The target was a polymerase beta nucleotidyltransferase domain-containing protein from Runella, possibly a single domain of it.

Target sequence: MVSSFAFFDEIKNYLRQQRVTKAALFGSFARGEQHEFSDIDLAIEKEGMTFFELLQMEEDLEKLTQRKIDIVEFSAIKPSIRPYIIKDLIRLV

Starting nanobody, numbered sequentially rather than by an antibody scheme: DVQLQASGGGSVQAGGSLRLSCVASQNLDDSWYLGWYRQVPGSQRERVALIRGGQTAYAGSVEGRFTISRDNAKNSIYLQMNNLKPEDSAVYYCRARFLSAYWGQGTQVTVSS

The predicted pose of the binder on its target:
Amino acid sequence: MVSSFAFFDEIKNYLRQQRVTKAALFGSFARGEQHEFSDIDLAIEKEGMTFFELLQMEEDLEKLTQRKIDIVEFSAIKPSIRPYIIKDLIRLV
Amino acid sequence: DVQLQASGGGSVQAGGSLRLSCVASQNLDDSWYLGWYRQVPGSQRERVALIRGGQTAYAGSVEGRFTISRDNAKNSIYLQMNNLKPEDSAVYYCRARFLSAYWGQGTQVTVSS
Repeated sequence: MVSSFAFFDEIKNYLRQQRVTKAALFGSFARGEQHEFSDIDLAIEKEGMTFFELLQMEEDLEKLTQRKIDIVEFSAIKPSIRPYIIKDLIRLV
Repeated sequence: DVQLQASGGGSVQAGGSLRLSCVASQNLDDSWYLGWYRQVPGSQRERVALIRGGQTAYAGSVEGRFTISRDNAKNSIYLQMNNLKPEDSAVYYCRARFLSAYWGQGTQVTVSS
């Protein structure tokens, strides 16, 4: 179960502290297909977020969770593929 | 799935230069986060240089000496490594990710003093 991982509460708290306006899981964790070493895939939305800020968020969350974190911006997801991803999202923020 | 083929590693003396190449099996548009990582035995893989669209980021230890670039026509990303130091010796890996992440096989860089 996705919610059984204690680090999800830490992720939610961190993202709120960083003033992220929207965040969701996707990928293996969203589909319940994760294993012990699965990456955590996050889609986020934050006004004015820079490339450097995104990379810093990945590093901070990797320290908190001890897992590789891959962040993508919702705005970077092309409209043509967005429907295929939205169906499996699990909202965090 | 995307396959990545890394090449260009080798042995050089300190102060020398190398250029790493990584060829993707398909076109990777500006939405993809592309980069180079490196690893020495007994350590975690560390980020070296990242590129997305026209934006780049570098590890502090390589800034000013390394340059990441891409050539969309050739489905390739590059790492130009100048003024190499012995501490730059490592296995270098390219990585491409957007919704999924893919790694190339490593290419060894050895810098002798």

All structures and effects on binding described here were computed predictions, and none was measured.

In the first trial, p.Leu50Trp + p.Arg97Leu + p.Leu99Met underperformed the starting design by a wide margin in silico. No reliable binding pose emerged. In the starting nanobody, Leu50 of CDR2 lay against target Leu55, and Leu99 of CDR3 against target Phe26 and Ile85. Arg97, also in CDR3, formed salt bridges with target Glu58 and Asp70 and a hydrogen bond to the backbone of target Ile71. Leucine cannot pair with acids, a plausible liability, although the three mutations could not be separated.

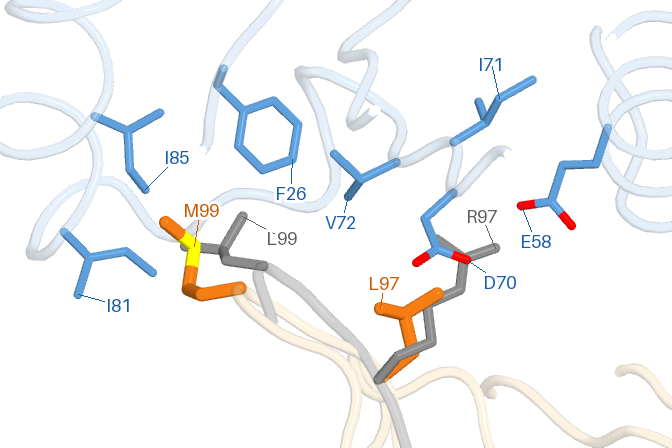
Mutations p.Arg97Leu + p.Leu99Met, laid onto the earlier pose near target Phe26, Glu58 and Asp70, with old side chains gray, new ones orange and target residues blue. Each close-up shows one of several predicted models, with close polar atoms joined by dashes; a bond that most other predictions lack is treated as absent in the text.

The second trial, p.Gln55Tyr + p.Thr56Tyr, also underperformed heavily in silico, and the complex could not be modelled with confidence. In CDR2, Gln55 had rested on target Phe51, while Thr56 only grazed target Phe51 and Phe52. Aromatic rings often pair well, but adjacent tyrosines may have been too bulky here.

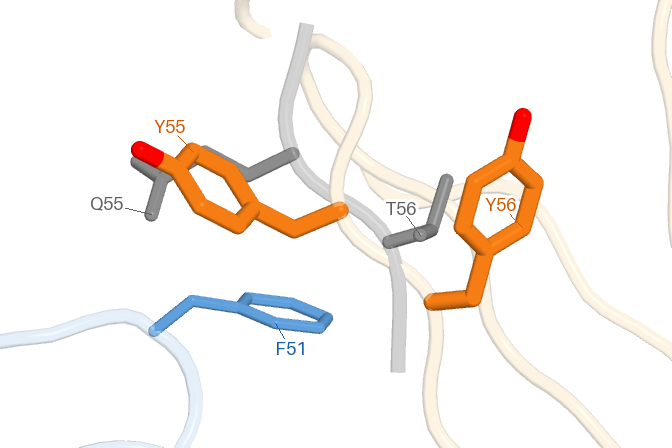
Mutations p.Gln55Tyr + p.Thr56Tyr beside target Phe51.

With p.Asp29Gly + p.Tyr33Ala + p.Ala57Arg, the third trial severely underperformed in silico. Its placement on the target was uncertain. The mutations removed a salt bridge from CDR1 Asp29 to target Lys78 and the Tyr33 ring that covered target Phe51 and Leu54. They also put a long, charged side chain where CDR2 Ala57 had met target Phe51 and Phe52. Any of these could have contributed.

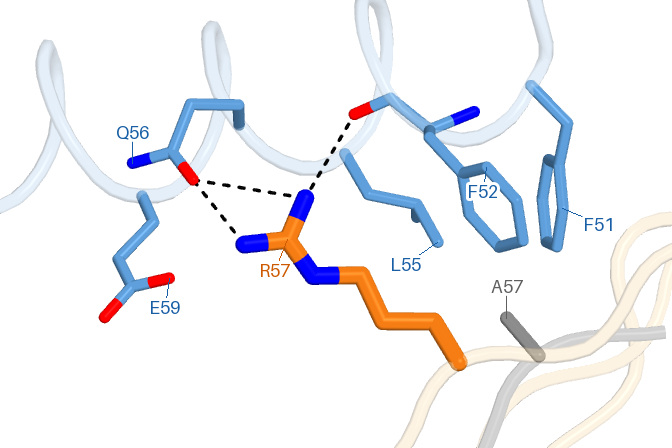
Mutation p.Ala57Arg near target Phe51, Phe52, Leu55 and Glu59.

The fourth trial introduced p.Thr56Val + p.Phe98Leu + p.Leu99Pro and underperformed in silico. CDR3 Phe98 had spanned target Val72, Ala76 and Ile77, whereas the smaller leucine reached only Ala76. Pro99 added target Val72 and Ile81 to its neighbors, and Val56 remained peripheral. Elsewhere, binder Tyr33 gained a hydrogen bond to the target Glu73 backbone, but CDR3 Arg95 lost its salt bridge to target Asp39. The gains apparently did not cover the losses.

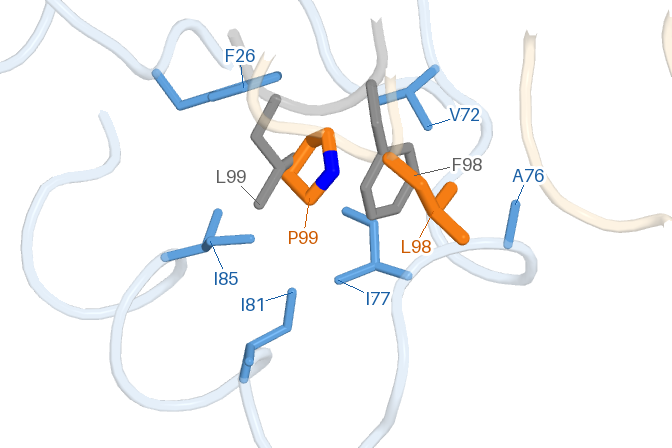
Mutations p.Phe98Leu + p.Leu99Pro among target Phe26, Val72, Ala76, Ile77 and Ile81.

In the fifth trial, p.Arg97Glu + p.Ala101Leu greatly underperformed in silico. No dependable pose was found. Glutamate reversed the charge facing target Glu58 and Asp70, probably turning attraction into repulsion. CDR3 Ala101 had only brushed target Asp70, and a larger hydrophobic residue offered that acid no obvious benefit.

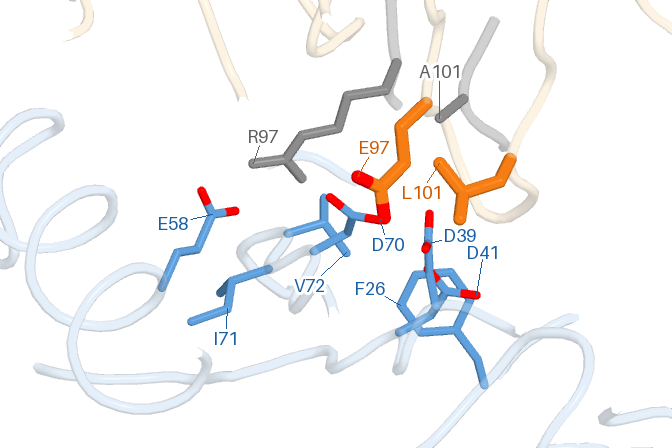
Mutations p.Arg97Glu + p.Ala101Leu near target Asp39, Glu58 and Asp70.

Marked underperformance in silico followed p.Arg52Tyr + p.Phe98Asp in the sixth trial, again without a credible pose. CDR2 Arg52 had both leaned on target Phe51 and paired with target Glu73, and tyrosine could not replace its charge. Aspartate at binder position 98 brought a charge to the nonpolar patch of target Val72, Ala76 and Ile77, where shedding water would be costly.

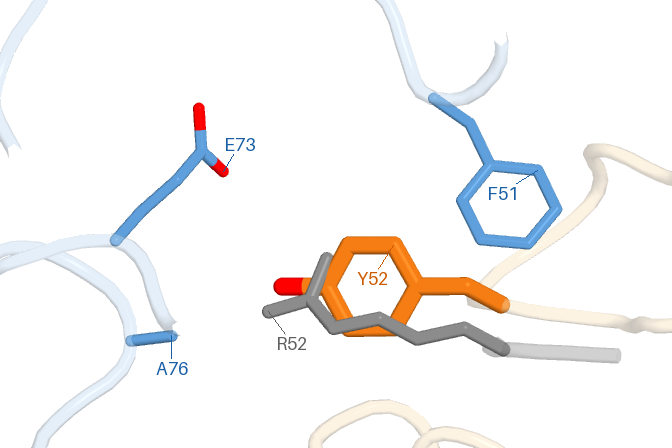
Mutation p.Arg52Tyr beside target Phe51, Glu73 and Ala76.

The seventh trial, p.Tyr33Arg + p.Arg95Lys + p.Phe98Leu, underperformed in silico. Arg33 kept target Phe51, left target Leu54 and paired with target Glu58, but binder Arg97 lost its own bridge to that acid. Whereas Arg95 had bridged target Asp39 and Asp70, Lys95 made no lasting contact, suggesting that arginine's reach and broad charged tip mattered. Leu98 exchanged the phenylalanine's partners for target Ile81 alone.

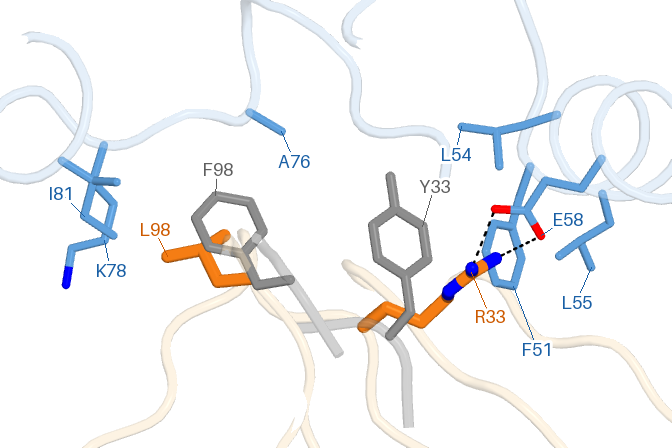
Mutations p.Tyr33Arg + p.Phe98Leu near target Phe51, Glu58, Ala76 and Ile81.

The eighth trial, p.Thr56Met + p.Ala57Ser, outperformed the starting design in silico. Met56 only skimmed target Phe51 and Phe52, as threonine had, and Ser57 sat against both rings much as alanine had. These unchanged contacts did not explain the gain, and neither CDR2 mutation could be credited alone. Both were carried forward in the best design so far.

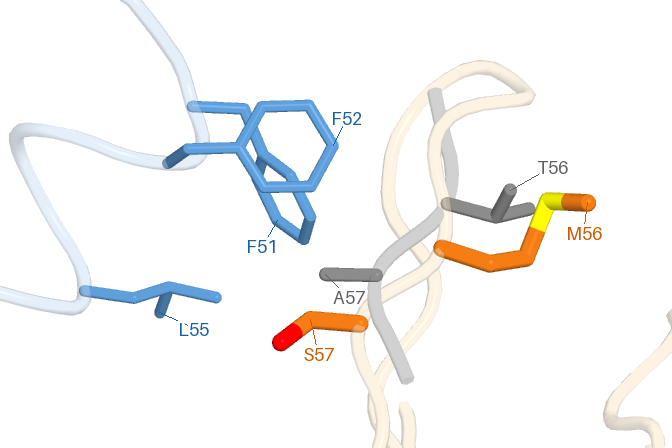
Mutations p.Thr56Met + p.Ala57Ser beside target Phe51, Phe52 and Leu55.

Applied to that design in the ninth trial, p.Gln55Asp + p.Met56Thr underperformed in silico. Asp55 still lay on target Phe51, and the restored Thr56 stayed at the fringe of target Phe51 and Phe52. The contacts gave no clear reason for the decline, and the pair was set aside.

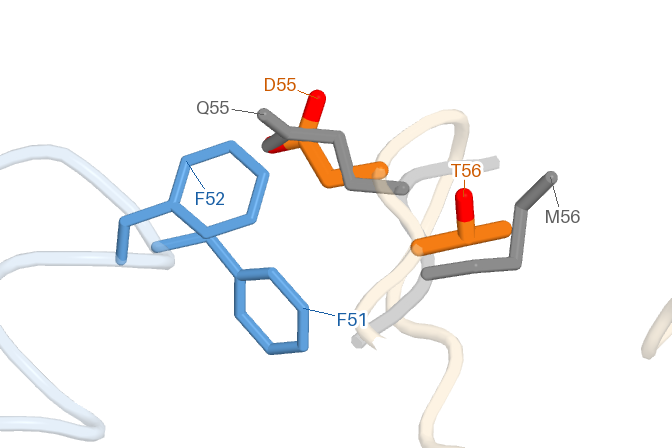
Mutations p.Gln55Asp + p.Met56Thr beside target Phe51 and Phe52.

In the tenth trial, p.Ser31Val + p.Gln55Asp + p.Ser57Ala underperformed the best design so far by a long way in silico. The binder had no trustworthy pose. CDR1 Ser31 had by then been only lightly touching target Ala76, and valine replaced its hydroxyl with a branched nonpolar group. Asp55 and Ala57 had each sat against target Phe51 in earlier models, so suspicion fell on Val31 or on the combination.

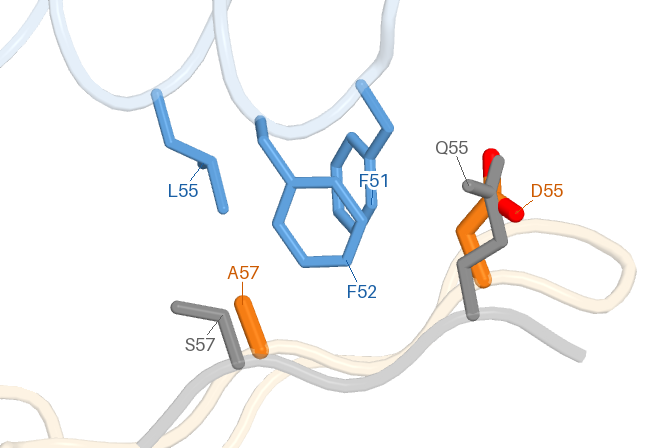
Mutations p.Gln55Asp + p.Ser57Ala near target Phe51, Phe52 and Leu55.

The eleventh trial combined p.Tyr33Ile + p.Gln55Asp + p.Met56Thr and outperformed the best design so far in silico. Ile33 retained target Phe51 but gave up target Leu54. Asp55 stayed on target Phe51, Thr56 hardly touched it, and Ser57 no longer packed against it. Because the other two mutations had underperformed on the same parent in the ninth trial, the gain in this background was attributable to p.Tyr33Ile. A compact aliphatic side chain perhaps fitted beside the target ring more easily, though no new contact showed this. All three mutations were carried forward.

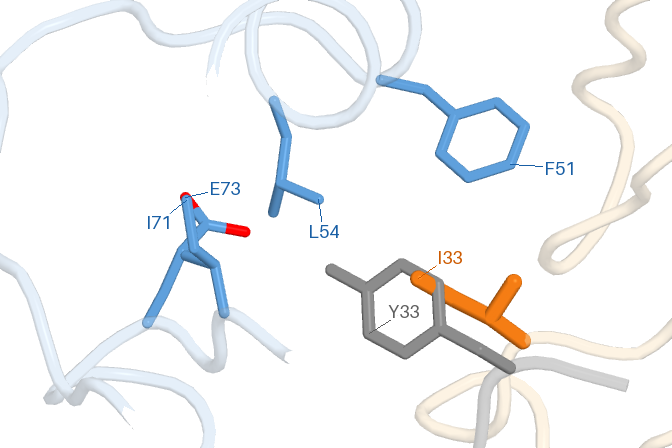
Mutation p.Tyr33Ile near target Phe51, Leu54, Ile71 and Glu73.

Against this new best design so far, the twelfth trial, p.Arg97Lys + p.Phe98Trp + p.Leu99Val, underperformed sharply in silico. Lys97 preserved the packing on target Asp70 and the hydrogen bond to the target Ile71 backbone, but not the salt bridges to target Glu58 and Asp70. Trp98 left target Val72, hydrogen-bonded to the target Ala76 backbone and spread over target Ile77, Lys78 and Ile81. Leu99 had by then been touching target Phe26, Val72, Ile77 and Ile85, and the shorter valine traded Val72 and Ile77 for Ile81. Tryptophan's wider reach apparently could not offset the lost ion pairs and altered packing.

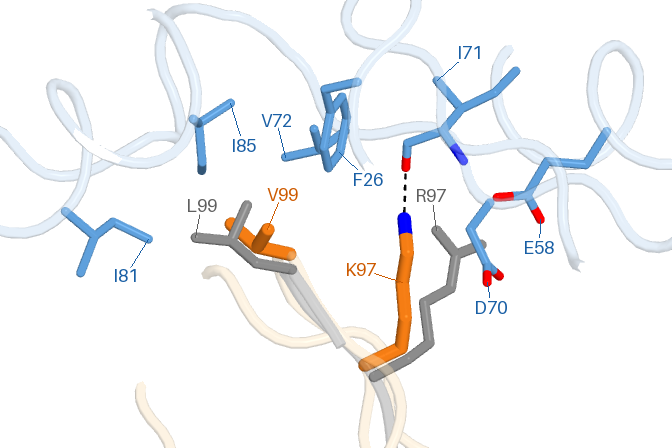
Mutations p.Arg97Lys + p.Leu99Val near target Phe26, Glu58, Asp70, Val72 and Ile85.

The thirteenth trial, p.Ile33Phe + p.Leu99Met, underperformed in silico. Phe33 regained target Leu54 alongside Phe51, and Met99 kept all of leucine's partners, but framework Arg47 of the binder lost its hydrogen bond to the target Leu55 backbone. The result fitted a preference for isoleucine over a ring at binder position 33, although methionine's greater flexibility might equally have been responsible.

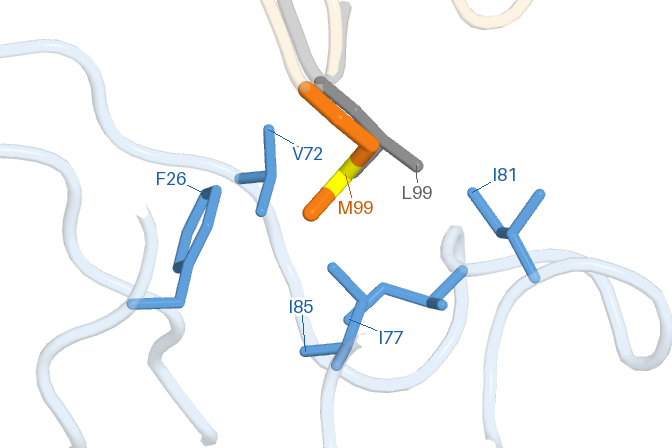
Mutation p.Leu99Met among target Phe26, Val72, Ile77, Ile81 and Ile85.

With p.Leu50Tyr + p.Arg97Ser, the fourteenth trial underperformed drastically in silico and yielded no convincing complex. Binder Leu50 had nestled against Phe51 and Leu55 of a target helix, where tyrosine may have been too large. Serine, short and neutral, could not reproduce arginine's links to target Glu58 and Asp70.

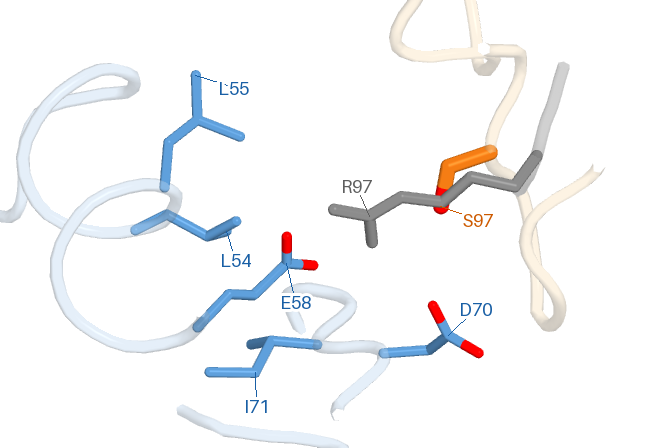
Mutation p.Arg97Ser near target Glu58, Asp70 and Ile71.

The fifteenth trial brought p.Arg52Ser + p.Ser57Val + p.Arg97Pro, which underperformed by a large margin in silico. The pose was unresolved. Ser57 had been only marginally in contact with target Phe51 and Leu55, so the likelier cause was the loss of the arginines that paired with target Glu73, Glu58 and Asp70. Proline may also have distorted CDR3.

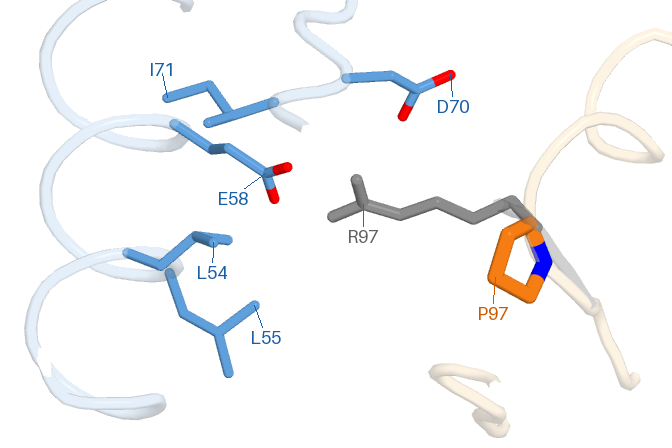
Mutation p.Arg97Pro, laid onto the earlier pose near target Glu58, Asp70 and Ile71.

In the sixteenth trial, p.Ile51Leu + p.Arg52Trp strongly underperformed in silico, with no well-defined pose. Binder Ile51 had scarcely met target Phe51, and leucine was a conservative replacement. Tryptophan could in principle have stacked on that target ring but could not form Arg52's salt bridge with target Glu73, making it the more probable cause.

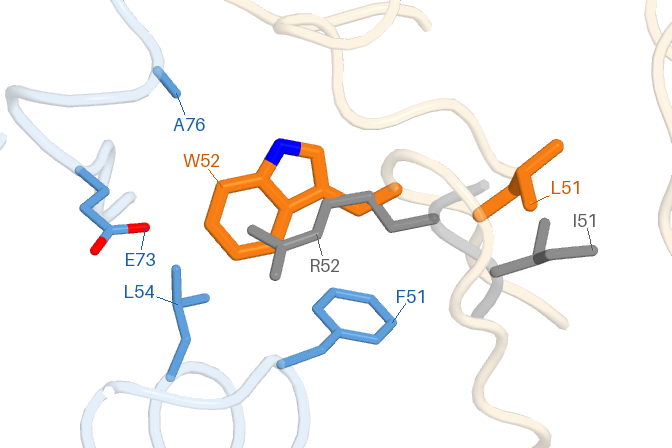
Mutations p.Ile51Leu + p.Arg52Trp near target Phe51, Leu54 and Glu73.

The seventeenth trial, p.Asp55Lys + p.Leu99Ser, underperformed substantially in silico. Lys55 drew back to a glancing contact with target Phe51. Ser99 kept target Phe26 but lost Val72, Ile77 and Ile85, presumably being too small and polar to fill that hydrophobic hollow. Binder Phe98 also slipped off target Val72, and binder Arg47 lost its salt bridge to target Glu59.

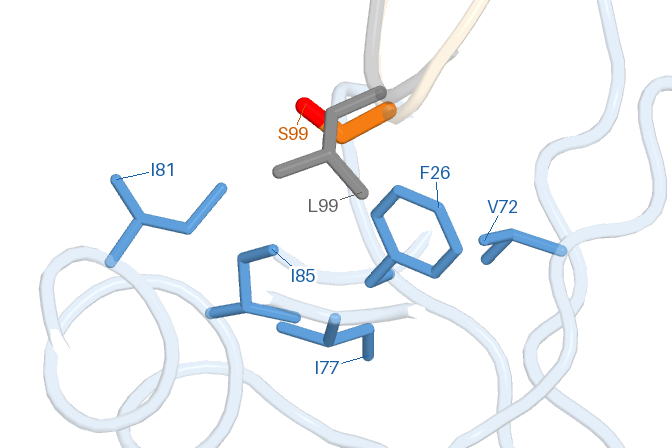
Mutation p.Leu99Ser among target Phe26, Val72, Ile77 and Ile85.

For p.Ser57Phe + p.Leu99His, the eighteenth trial, the outcome was underperformance in silico. Phe57 settled on target Phe52 and Leu55, and binder Phe98 picked up target Lys78. However, His99 lay against target Ile77, Ile81 and Ile85 while abandoning Phe26 and Val72, and binder Arg47 again parted from target Glu59. A flat, polar ring probably suited the hollow less well than leucine.

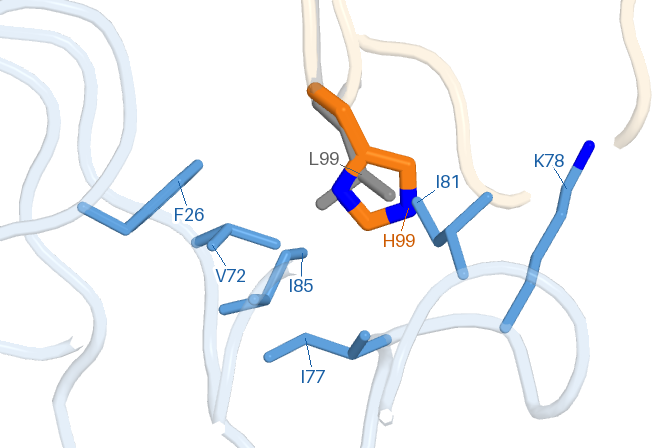
Mutation p.Leu99His among target Phe26, Val72, Ile77, Ile81 and Ile85.

In the nineteenth trial, p.Arg52Leu + p.Asp55Gln + p.Arg97Asp underperformed profoundly in silico and could not be placed reliably. Gln55 merely restored an earlier neighbor of target Phe51. Leu52, however, had no charge to offer target Glu73, and Asp97 would be expected to repel target Glu58 and Asp70.

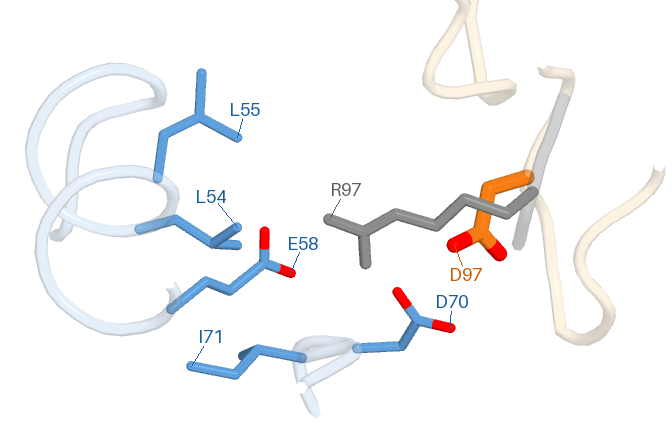
Mutation p.Arg97Asp, laid onto the earlier pose near target Glu58, Asp70 and Ile71.

The best design overall came from the eleventh trial and differed from the start by p.Tyr33Ile + p.Gln55Asp + p.Ala57Ser. It far outperformed the starting nanobody in silico, although its predicted interface was only moderately confident.

Final sequence: DVQLQASGGGSVQAGGSLRLSCVASQNLDDSWILGWYRQVPGSQRERVALIRGGDTSYAGSVEGRFTISRDNAKNSIYLQMNNLKPEDSAVYYCRARFLSAYWGQGTQVTVSS

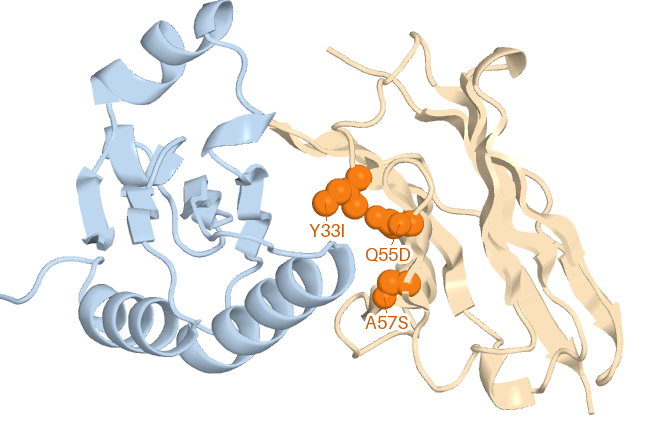
The whole final complex, with the target pale blue, the binder pale orange and side chains that differ from the start as orange spheres.

The predictions favored a binder that met this target's acids with arginines: Arg97 for target Glu58 and Asp70, Arg95 for target Asp39 and Asp70, Arg52 for target Glu73, and the never-mutated Arg47 for target Glu58 and Glu59. Every variant that replaced Arg52, Arg95 or Arg97 underperformed, though always alongside other mutations, and lysine at 95 or 97 did not keep the salt bridges.

The hydrophobic surfaces were best served, in the models, by Phe98 over target Val72 and Ala76, and by Leu99 among target Phe26, Val72, Ile77 and Ile85. Around target Phe51, the predictions favored compact Ile33 and Leu50, with Asp55 tolerated and a small Ser57 at the edge. They argued against new bulky rings in CDR2, small or polar residues at binder positions 98 and 99, and above all the loss or reversal of positive charge opposite the target's acids.